# Tuning a minibinder against an anti-sigma factor antagonist

The target is an anti-sigma factor antagonist from a Nitrospinota bacterium.

Target sequence: MKCETRKVGNVTIFGIVGDVVFSHLNEIRETIKKEMAEATTNKFLLDLTKVGMIDSAGVGFIVSVYKTVLSNKGSFALINPNEAVESVLQTVGLTRLFKVFESEDEAIKAI

Starting minibinder: SKLKKKMKKAKEKIKKNAKNREEATDIVEETTEEYIEENDDDDDDDDVYLFFFLFQLVLSKSNQ

Backbone model:
């Protein structure tokens, strides 16, 4: 699993490649926390386009990122979860909590 | 801890009030909203542990 961080204007985008599951969280978490702590802006997107699967630990990680962004009065949204990922989010009742966009361009305009 | 109290409360609510996965998911959504609205600086590991626990509770209803 990889995390590819990029910036578009004042928006930081975390592109995750691979599965967001318990065994892979340590590396992604450290990268994302460091990038958020060093960021000069408070607009963040989590790009799920290349994510195949997520488990409950991965959901907890996404909630943790969201809480951090909110505590700094920032904006957070998800990009393009596949059907499997969206189904897990629906199972835990989080599809209404997160803003979800189908494209990066739509997400950037909205936050 | 406050986390353990919330987990116990959610478990009791689900046990008493949810007959299926859909009803359990509604309770988890409410619990999550309350958790996020609280003005506590929680540990990131607590968030991972919480959702691992809540997801297992929801799944326990589906497999009955």
């Amino acid at each position: 699993m990889k995390c590819e961080t990029r910036k578009v204007g004042n928006v930081t985008i975390f592109g995750i490649v691979g599965d967001v599951v318990f065994s892979h969280l340590n590396e992604i978490r450290e990268t994302i926390k460091k990038e958020m702590a060093e960021a000069t802006t408070n607009k963040f997107l989590l790009d799920l386009t290349k994510v195949g699967m997520i488990d409950s630990a991965g959901v907890g990680f996404i909630v943790s990122v969201y809480k951090t962004v909110l505590s700094n009065k920032g904006s957070f949204a998800l990009i393009n979860p596949n059907e499997a990922v969206e189904s897990v989010l629906q199972t835990v009742g989080l599809t209404r909590l997160f803003k979800v966009f189908e494209s990066e361009d739509e997400a950037i305009k909205a936050i | 801890s406050k986390l353990k109290k919330k987990m116990k409360k959610a478990k009791e609510k689900i046990k008493k009030n949810a007959k299926n996965r859909e009803e359990a998911t509604d309770i988890v959504e409410e619990t999550t909203e309350e958790y996020i609205e609280e003005n506590d600086d929680d540990d990131d590991d607590d968030d991972v542990y919480l959702f691992f626990f809540l997801f297992q509770l929801v799944l326990s209803k589906s497999n009955q």

Every structure and binding outcome here comes from computational prediction, and none has been measured.

## The binder's second and third helices

The first variant, E29W in binder helix 2 with D47A in helix 3, is predicted to diminish binding. Neither it nor the starting design docks convincingly, so contacts cannot explain the difference. The starting design remains the template, meaning the best design so far, on which each variant is built.

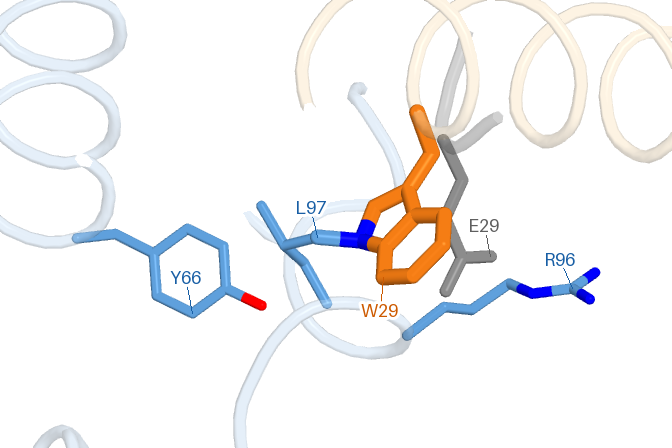
E29W near target Y66, R96 and L97, with the old binder laid onto the new pose; close-ups show old side chains in gray, new ones in orange and target residues in blue. Here and below, any dashes link polar atoms that lie close in one sampled model; the description keeps to bonds found in a majority of the models.

E29P with D47S also gives a poorer predicted binder. Proline tends to disrupt helices, but with no reliable binding mode on either side, that is only a guess at the cause.

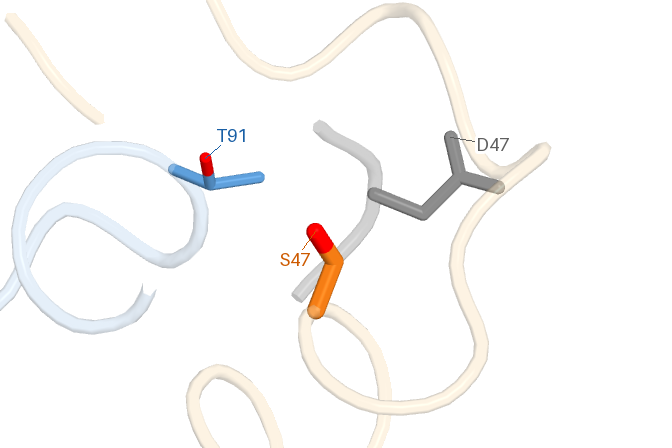
D47S near target T91, with the old binder laid onto the new pose.

Pairing V28N in helix 2 with F51I in helix 3 is predicted to diminish binding. One hydrophobic side chain turns polar and another shrinks, and the binder's placement stays uncertain.

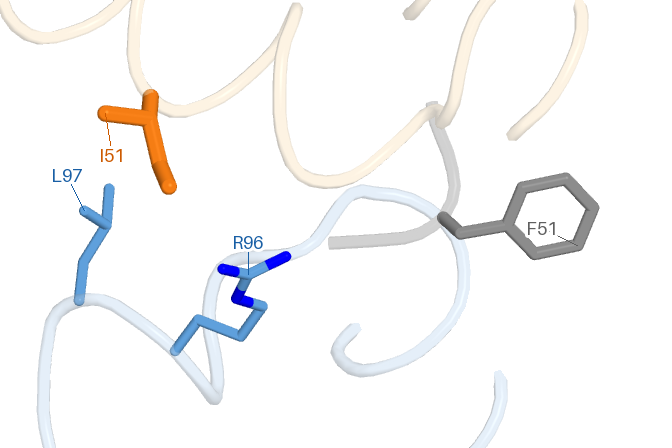
F51I near target R96 and L97, with the old binder laid onto the new pose.

F51L with V58I, both in helix 3, is likewise a poorer predicted binder. These swaps keep both positions hydrophobic and yield no trustworthy interface to interpret.

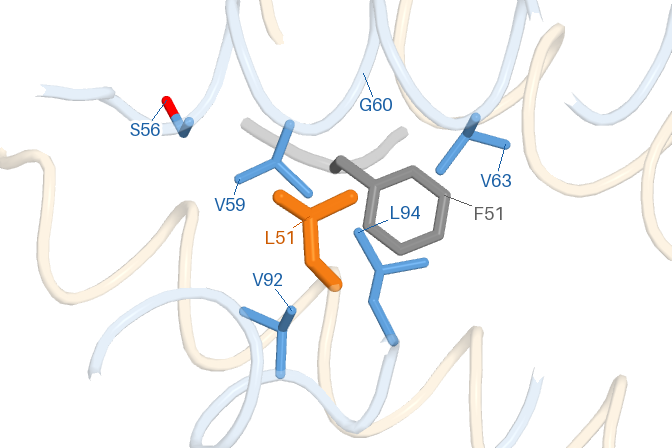
F51L with target S56, V59, G60, V63, V92 and L94.

F51V with F52Q is predicted to boost binding greatly and becomes the template. Where neither phenylalanine had a definable partner, binder V51 now rests against target V59, G60 and V63, and binder Q52 against target S56 and A57. Glycine and alanine leave a shallow surface on this target helix, so removing two bulky rings may let the binder lie close. The earlier mutations at 51 both kept F52 and had other partners, so the credit cannot be divided.

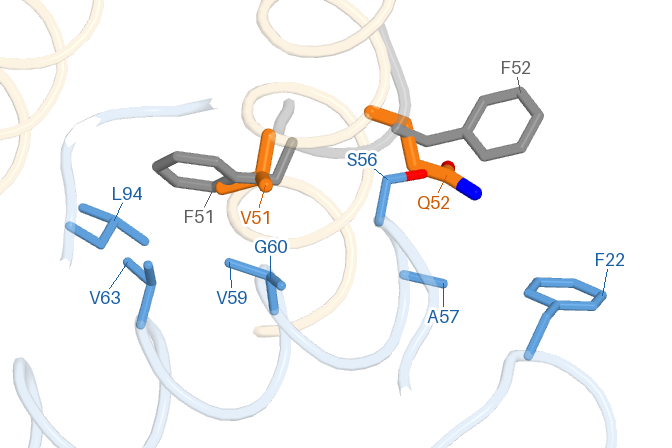
F51V and F52Q with target F22, S56, A57, V59, G60, V63 and L94.

## The target's V63–K67 face and the T91–L97 stretch

T32V in helix 2 with L59P in helix 3 leaves predicted binding about the same, and the template stays. Binder T32 touches target L94, while the more hydrophobic valine also reaches V63 and L97. Proline loses L59's marginal contact with target T91, which gains a hydrogen bond from binder R21. Gains and losses may cancel, or both may be minor.

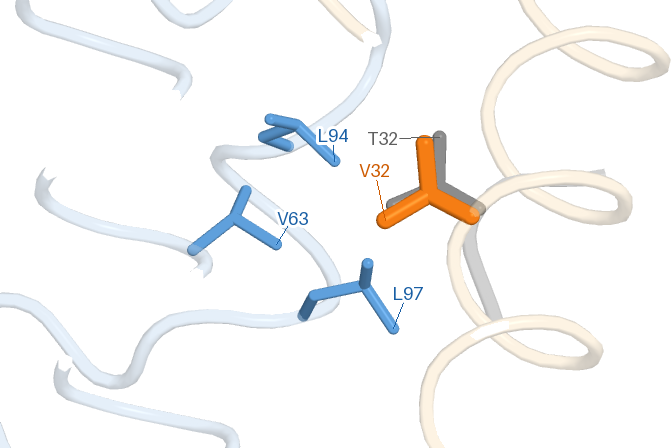
T32V with target V63, L94 and L97.

T25S with I36D, both in helix 2, makes a far poorer predicted binder. In the template, T25 hydrogen-bonds to the backbone of target T91 and leans on V92, while I36 covers target V63, Y66 and K67. The variant has no dependable pose. Serine keeps the hydroxyl, so the likelier culprit is aspartate, whose charge would be costly to bury against valine and tyrosine.

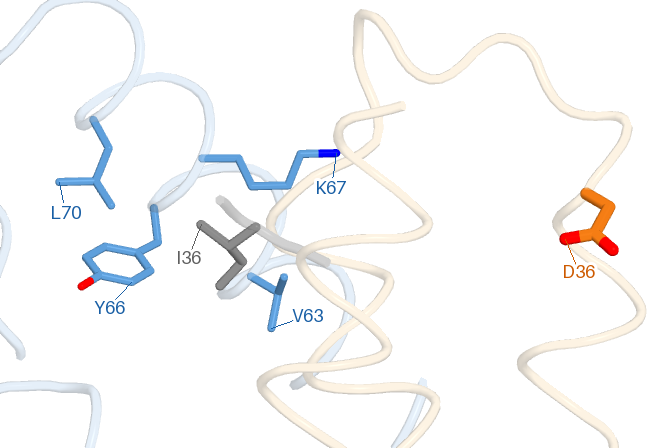
I36D near target V63, Y66, K67 and L70, with the variant laid onto the template's pose.

Y35R in helix 2 with Q52A is predicted to diminish binding sharply. Binder Y35 lies against target K67 and Q52 against target S56 and A57, but the variant no longer docks convincingly. Arginine could repel the lysine, and alanine may be too short to fill glutamine's place.

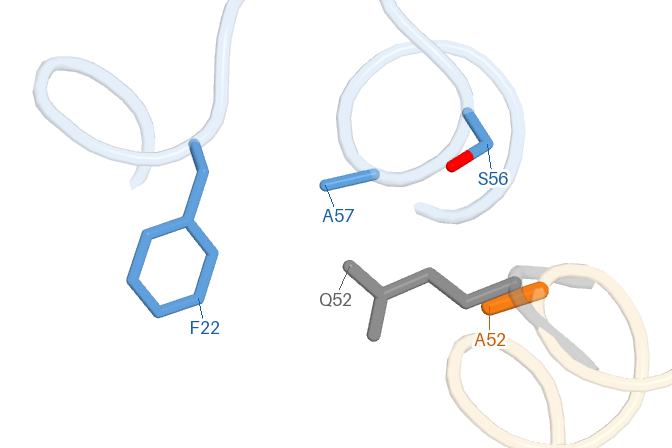
Q52A near target F22, S56 and A57, with the variant laid onto the template's pose.

Combining V28W and E33M in helix 2 gives a much poorer predicted binder. Binder V28 sits on target V92 and E33 on target L97 in the template, whereas the variant's placement is unreliable. Methionine should be compatible with leucine, which suggests that tryptophan is too large for the valine's space.

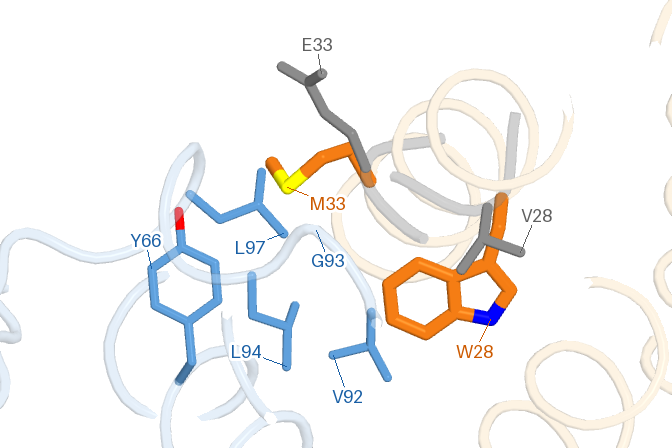
V28W and E33M with target Y66, V92, G93, L94 and L97.

Predicted binding hardly changes with T25R plus the loop mutation D41K, so neither is kept. Arginine gives up threonine's hydrogen bond to the target T91 backbone and stretches across T91, V92 and G93. Position 41 makes no lasting contact either way. Binder D44 gains a hydrogen bond to target S64, while binder E29 and Y35 leave target G93 and K67. Position 25 appears to have room for a long side chain.

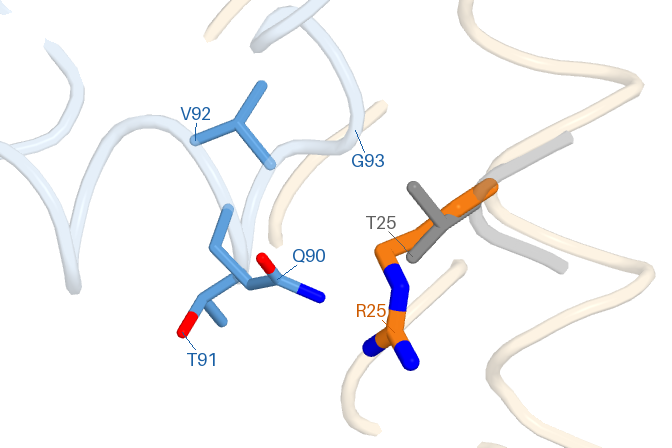
T25R with target Q90, T91, V92 and G93.

D47E with L59F, both in helix 3, is predicted to diminish binding severely. Binder D47 nestles against target S64 and K67, making a hydrogen bond to the first and a salt bridge to the second, while L59 only grazes target T91. The variant loses its defined binding mode. Glutamate keeps the charge but may overshoot these partners, although the added phenylalanine could also be responsible.

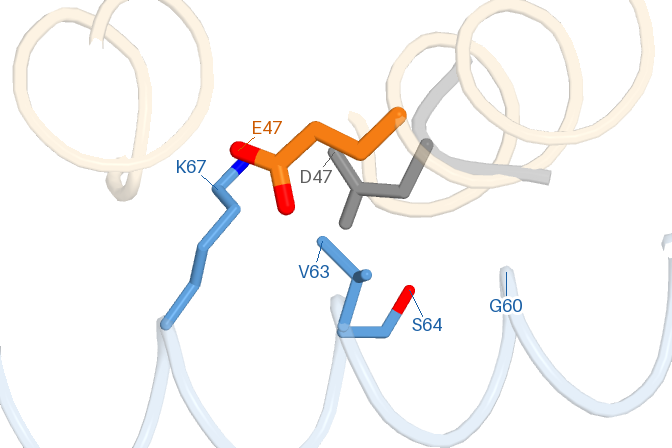
D47E near target G60, V63, S64 and K67, with the variant laid onto the template's pose.

T25Q with the loop mutation N39S is a better predicted binder, and both are carried forward. Threonine bonds to the target backbone at T91, whereas glutamine bonds at both Q90 and T91 and rests on G93 instead of V92. Its long, flexible amide plausibly suits the backbone groups exposed where a helix ends. Binder S39 turns asparagine's faint contact with target K67 into a hydrogen bond.

Elsewhere, binder E29 leaves target G93 and bonds to the L97 backbone, binder T32 reaches target V63, and binder D44 bonds to target S64. Binder Y35 largely withdraws from target K67.

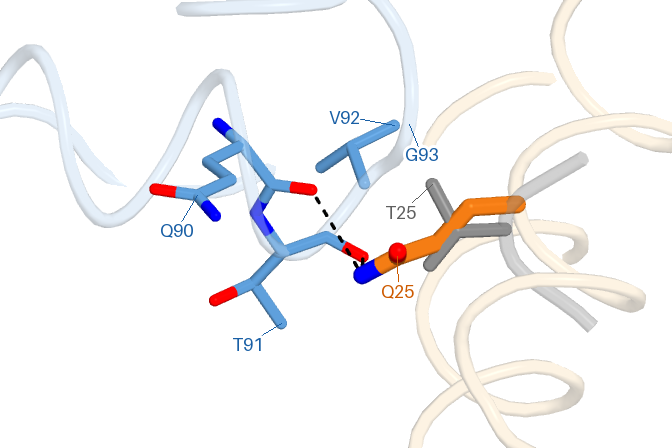
T25Q with target Q90, T91, V92 and G93.

## The charged edges and neighboring hydrophobic sites

E29R with Y35F is predicted to diminish binding substantially. Binder E29 forms a salt bridge with target R96 and hydrogen bonds to the R96 and L97 backbone, while arginine merely touches G93. Binder D26 also loses its salt bridge to R96, and F35 lacks tyrosine's slight contact with target K67. Binder T32 shifts from target V63 to V92. A positive charge beside R96 seems the main problem.

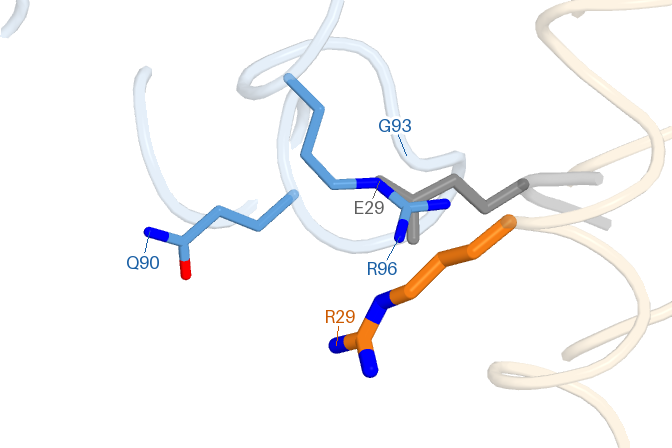
E29R near target Q90, G93 and R96, with the old binder laid onto the new pose.

D44N with V48W, both in helix 3, yields a far poorer predicted binder. Binder D44 touches target R29, pairs with K33 and bonds to S64, and neutral asparagine keeps none of this. Binder V48 fits against target A57 and G60, but tryptophan lands on S56, V59, V63 and V92. The whole binder shifts, costing Q25 its bond to target T91 and V28 its contact with target V92. The ring may be too big for the shallow site, though the lost charge could matter as much.

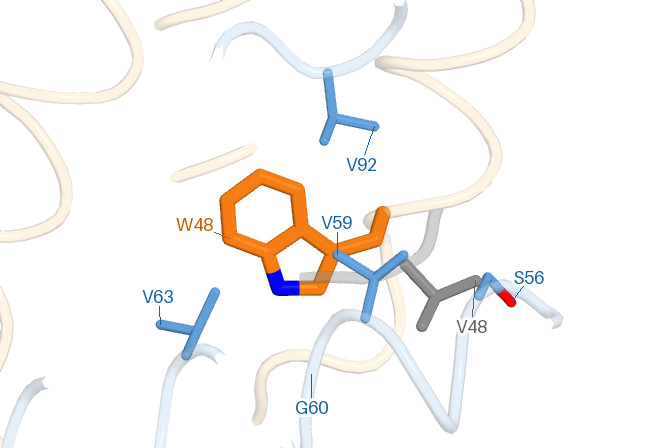
V48W near target S56, V59, G60, V63 and V92, with the old binder laid onto the new pose.

Q25N with I36M is predicted to diminish binding. The shorter asparagine keeps the backbone bonds to target Q90 and T91 but no longer touches G93. Methionine retains isoleucine's contacts with target V63, Y66 and K67 and adds L97. The contacts explain little here, although reduced reach at 25 or extra flexibility at 36 could contribute.

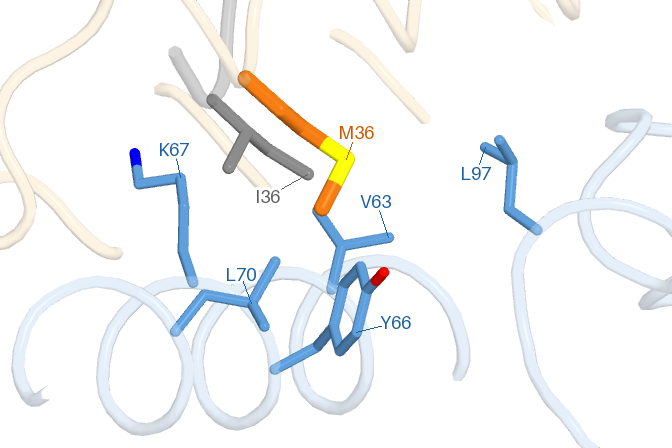
I36M with target V63, Y66, K67, L70 and L97.

V28I with S39R is a much poorer predicted binder. The template sets V28 on target V92 and bonds S39 to target K67, but this variant cannot be placed with confidence. Arginine would bring a like charge to that lysine, and even one extra carbon at 28 might crowd the interface.

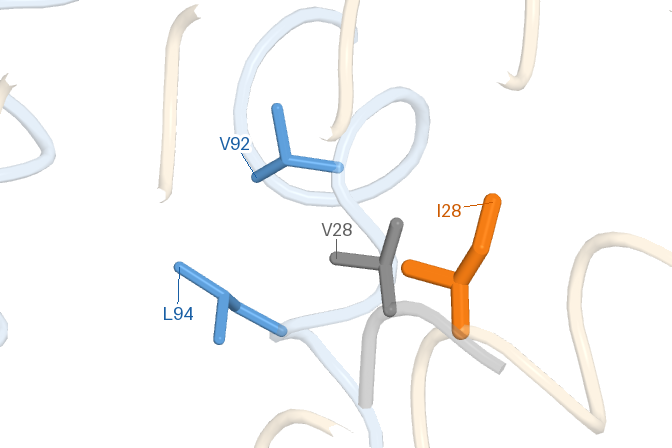
V28I with target V92 and L94.

D26N in helix 2 with D44K is predicted to diminish binding strongly. Binder D26's salt bridge to target R96 dwindles to a glancing contact. Lysine at 44 gives up aspartate's contacts with target R29, K33 and S64 and puts a positive charge near K33. Binder T32 also leaves target V63. Both mutations remove acids facing basic residues, which probably accounts for the drop.

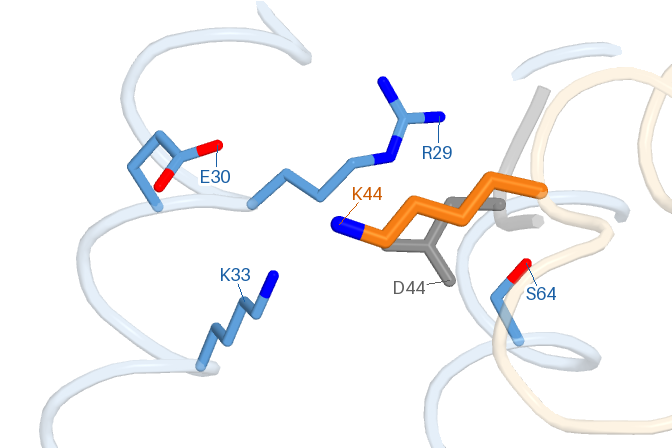
D44K with target R29, E30, K33 and S64.

E29L with V48I is predicted to boost binding greatly and becomes the new template. Leucine gives up glutamate's salt bridge and backbone bonds, and lies against target R96 and L97. Arginine's carbon chain and the neighboring leucine offer a hydrophobic surface, so an acid at 29 appears dispensable. Binder I48 keeps valine's contacts with target A57 and G60 and extends to F61, a modest enlargement compared with tryptophan. Binder V28 also gains target L94, and binder D44 forms a salt bridge with target R29. Either mutation, or both, could drive the improvement.

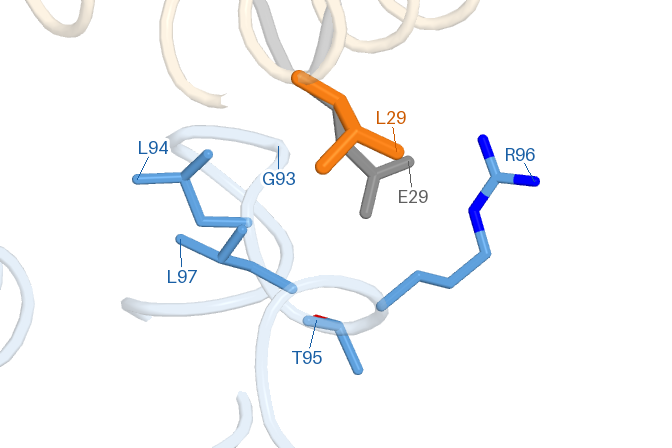
E29L with target G93, L94, T95, R96 and L97.

L29R with D47P makes a far poorer predicted binder. Arginine replaces leucine's packing on target R96 and L97 with a like charge near R96, consistent with the earlier E29R result. Proline still touches target S64 but loses D47's hydrogen bond there and its salt bridge to K67, and may distort helix 3. Binder D44 and D45 both lose their salt bridges to target R29, and binder Y35's new contacts with target V63 and K67 apparently cannot compensate.

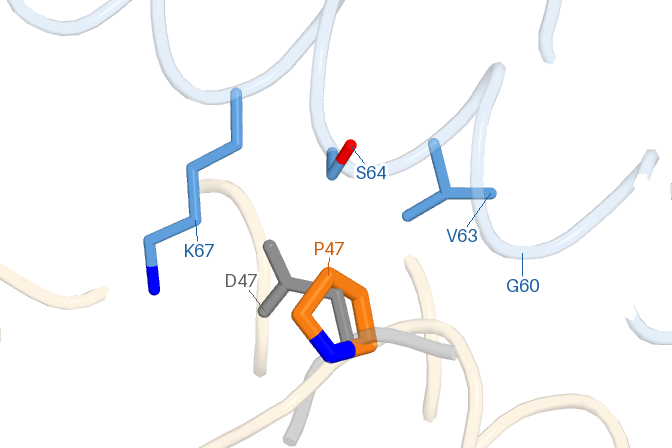
D47P with target G60, V63, S64 and K67.

## The whole interface

The best design carries T25Q, E29L, N39S, V48I, F51V and F52Q. It is a far better predicted binder than the starting design, with a confidently modelled interface.

Final sequence: SKLKKKMKKAKEKIKKNAKNREEAQDIVLETTEEYIEESDDDDDDDDIYLVQFLFQLVLSKSNQ

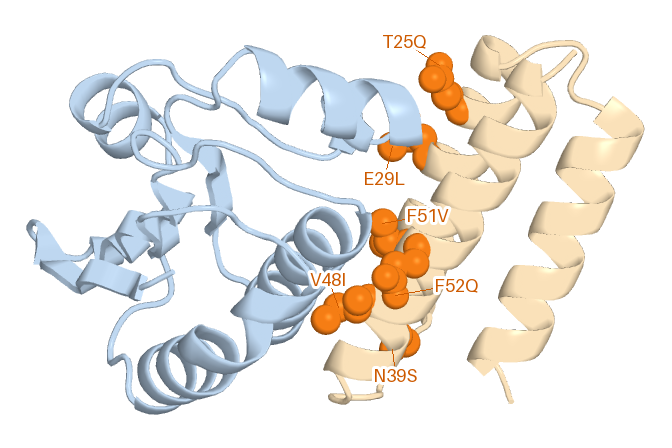
The final complex, with the target in pale blue, the binder in pale orange and side chains that differ from the start as orange spheres.

Since the mutations came in pairs, preferences at single positions are inferences. The predictions favor a center of small to medium hydrophobic side chains. On binder helix 2, V28, L29 and I36, together with T32, cover target V63, Y66, V92, L94 and L97. On helix 3, I48 and V51 cover the shallow surface around target G60, with Q52 beside target S56 and A57 and F55 on S56, T91 and V92.

Around this center, they favor polar groups with the right reach: binder Q25 for the target backbone at Q90 and T91, and a small hydrogen-bonding residue such as S39 for target K67. The basic rim suits acids, with binder D26 facing target R96, D44 and D45 facing target R29, and D47 meeting target S64 and K67.

The predictions argue against tryptophan at binder positions 28 and 48, keeping phenylalanine at both 51 and 52, an acid at 36, and replacing aspartate at 47. They also disfavor positive charges at 29, 35, 39 and 44, which face the target's own arginines and lysines.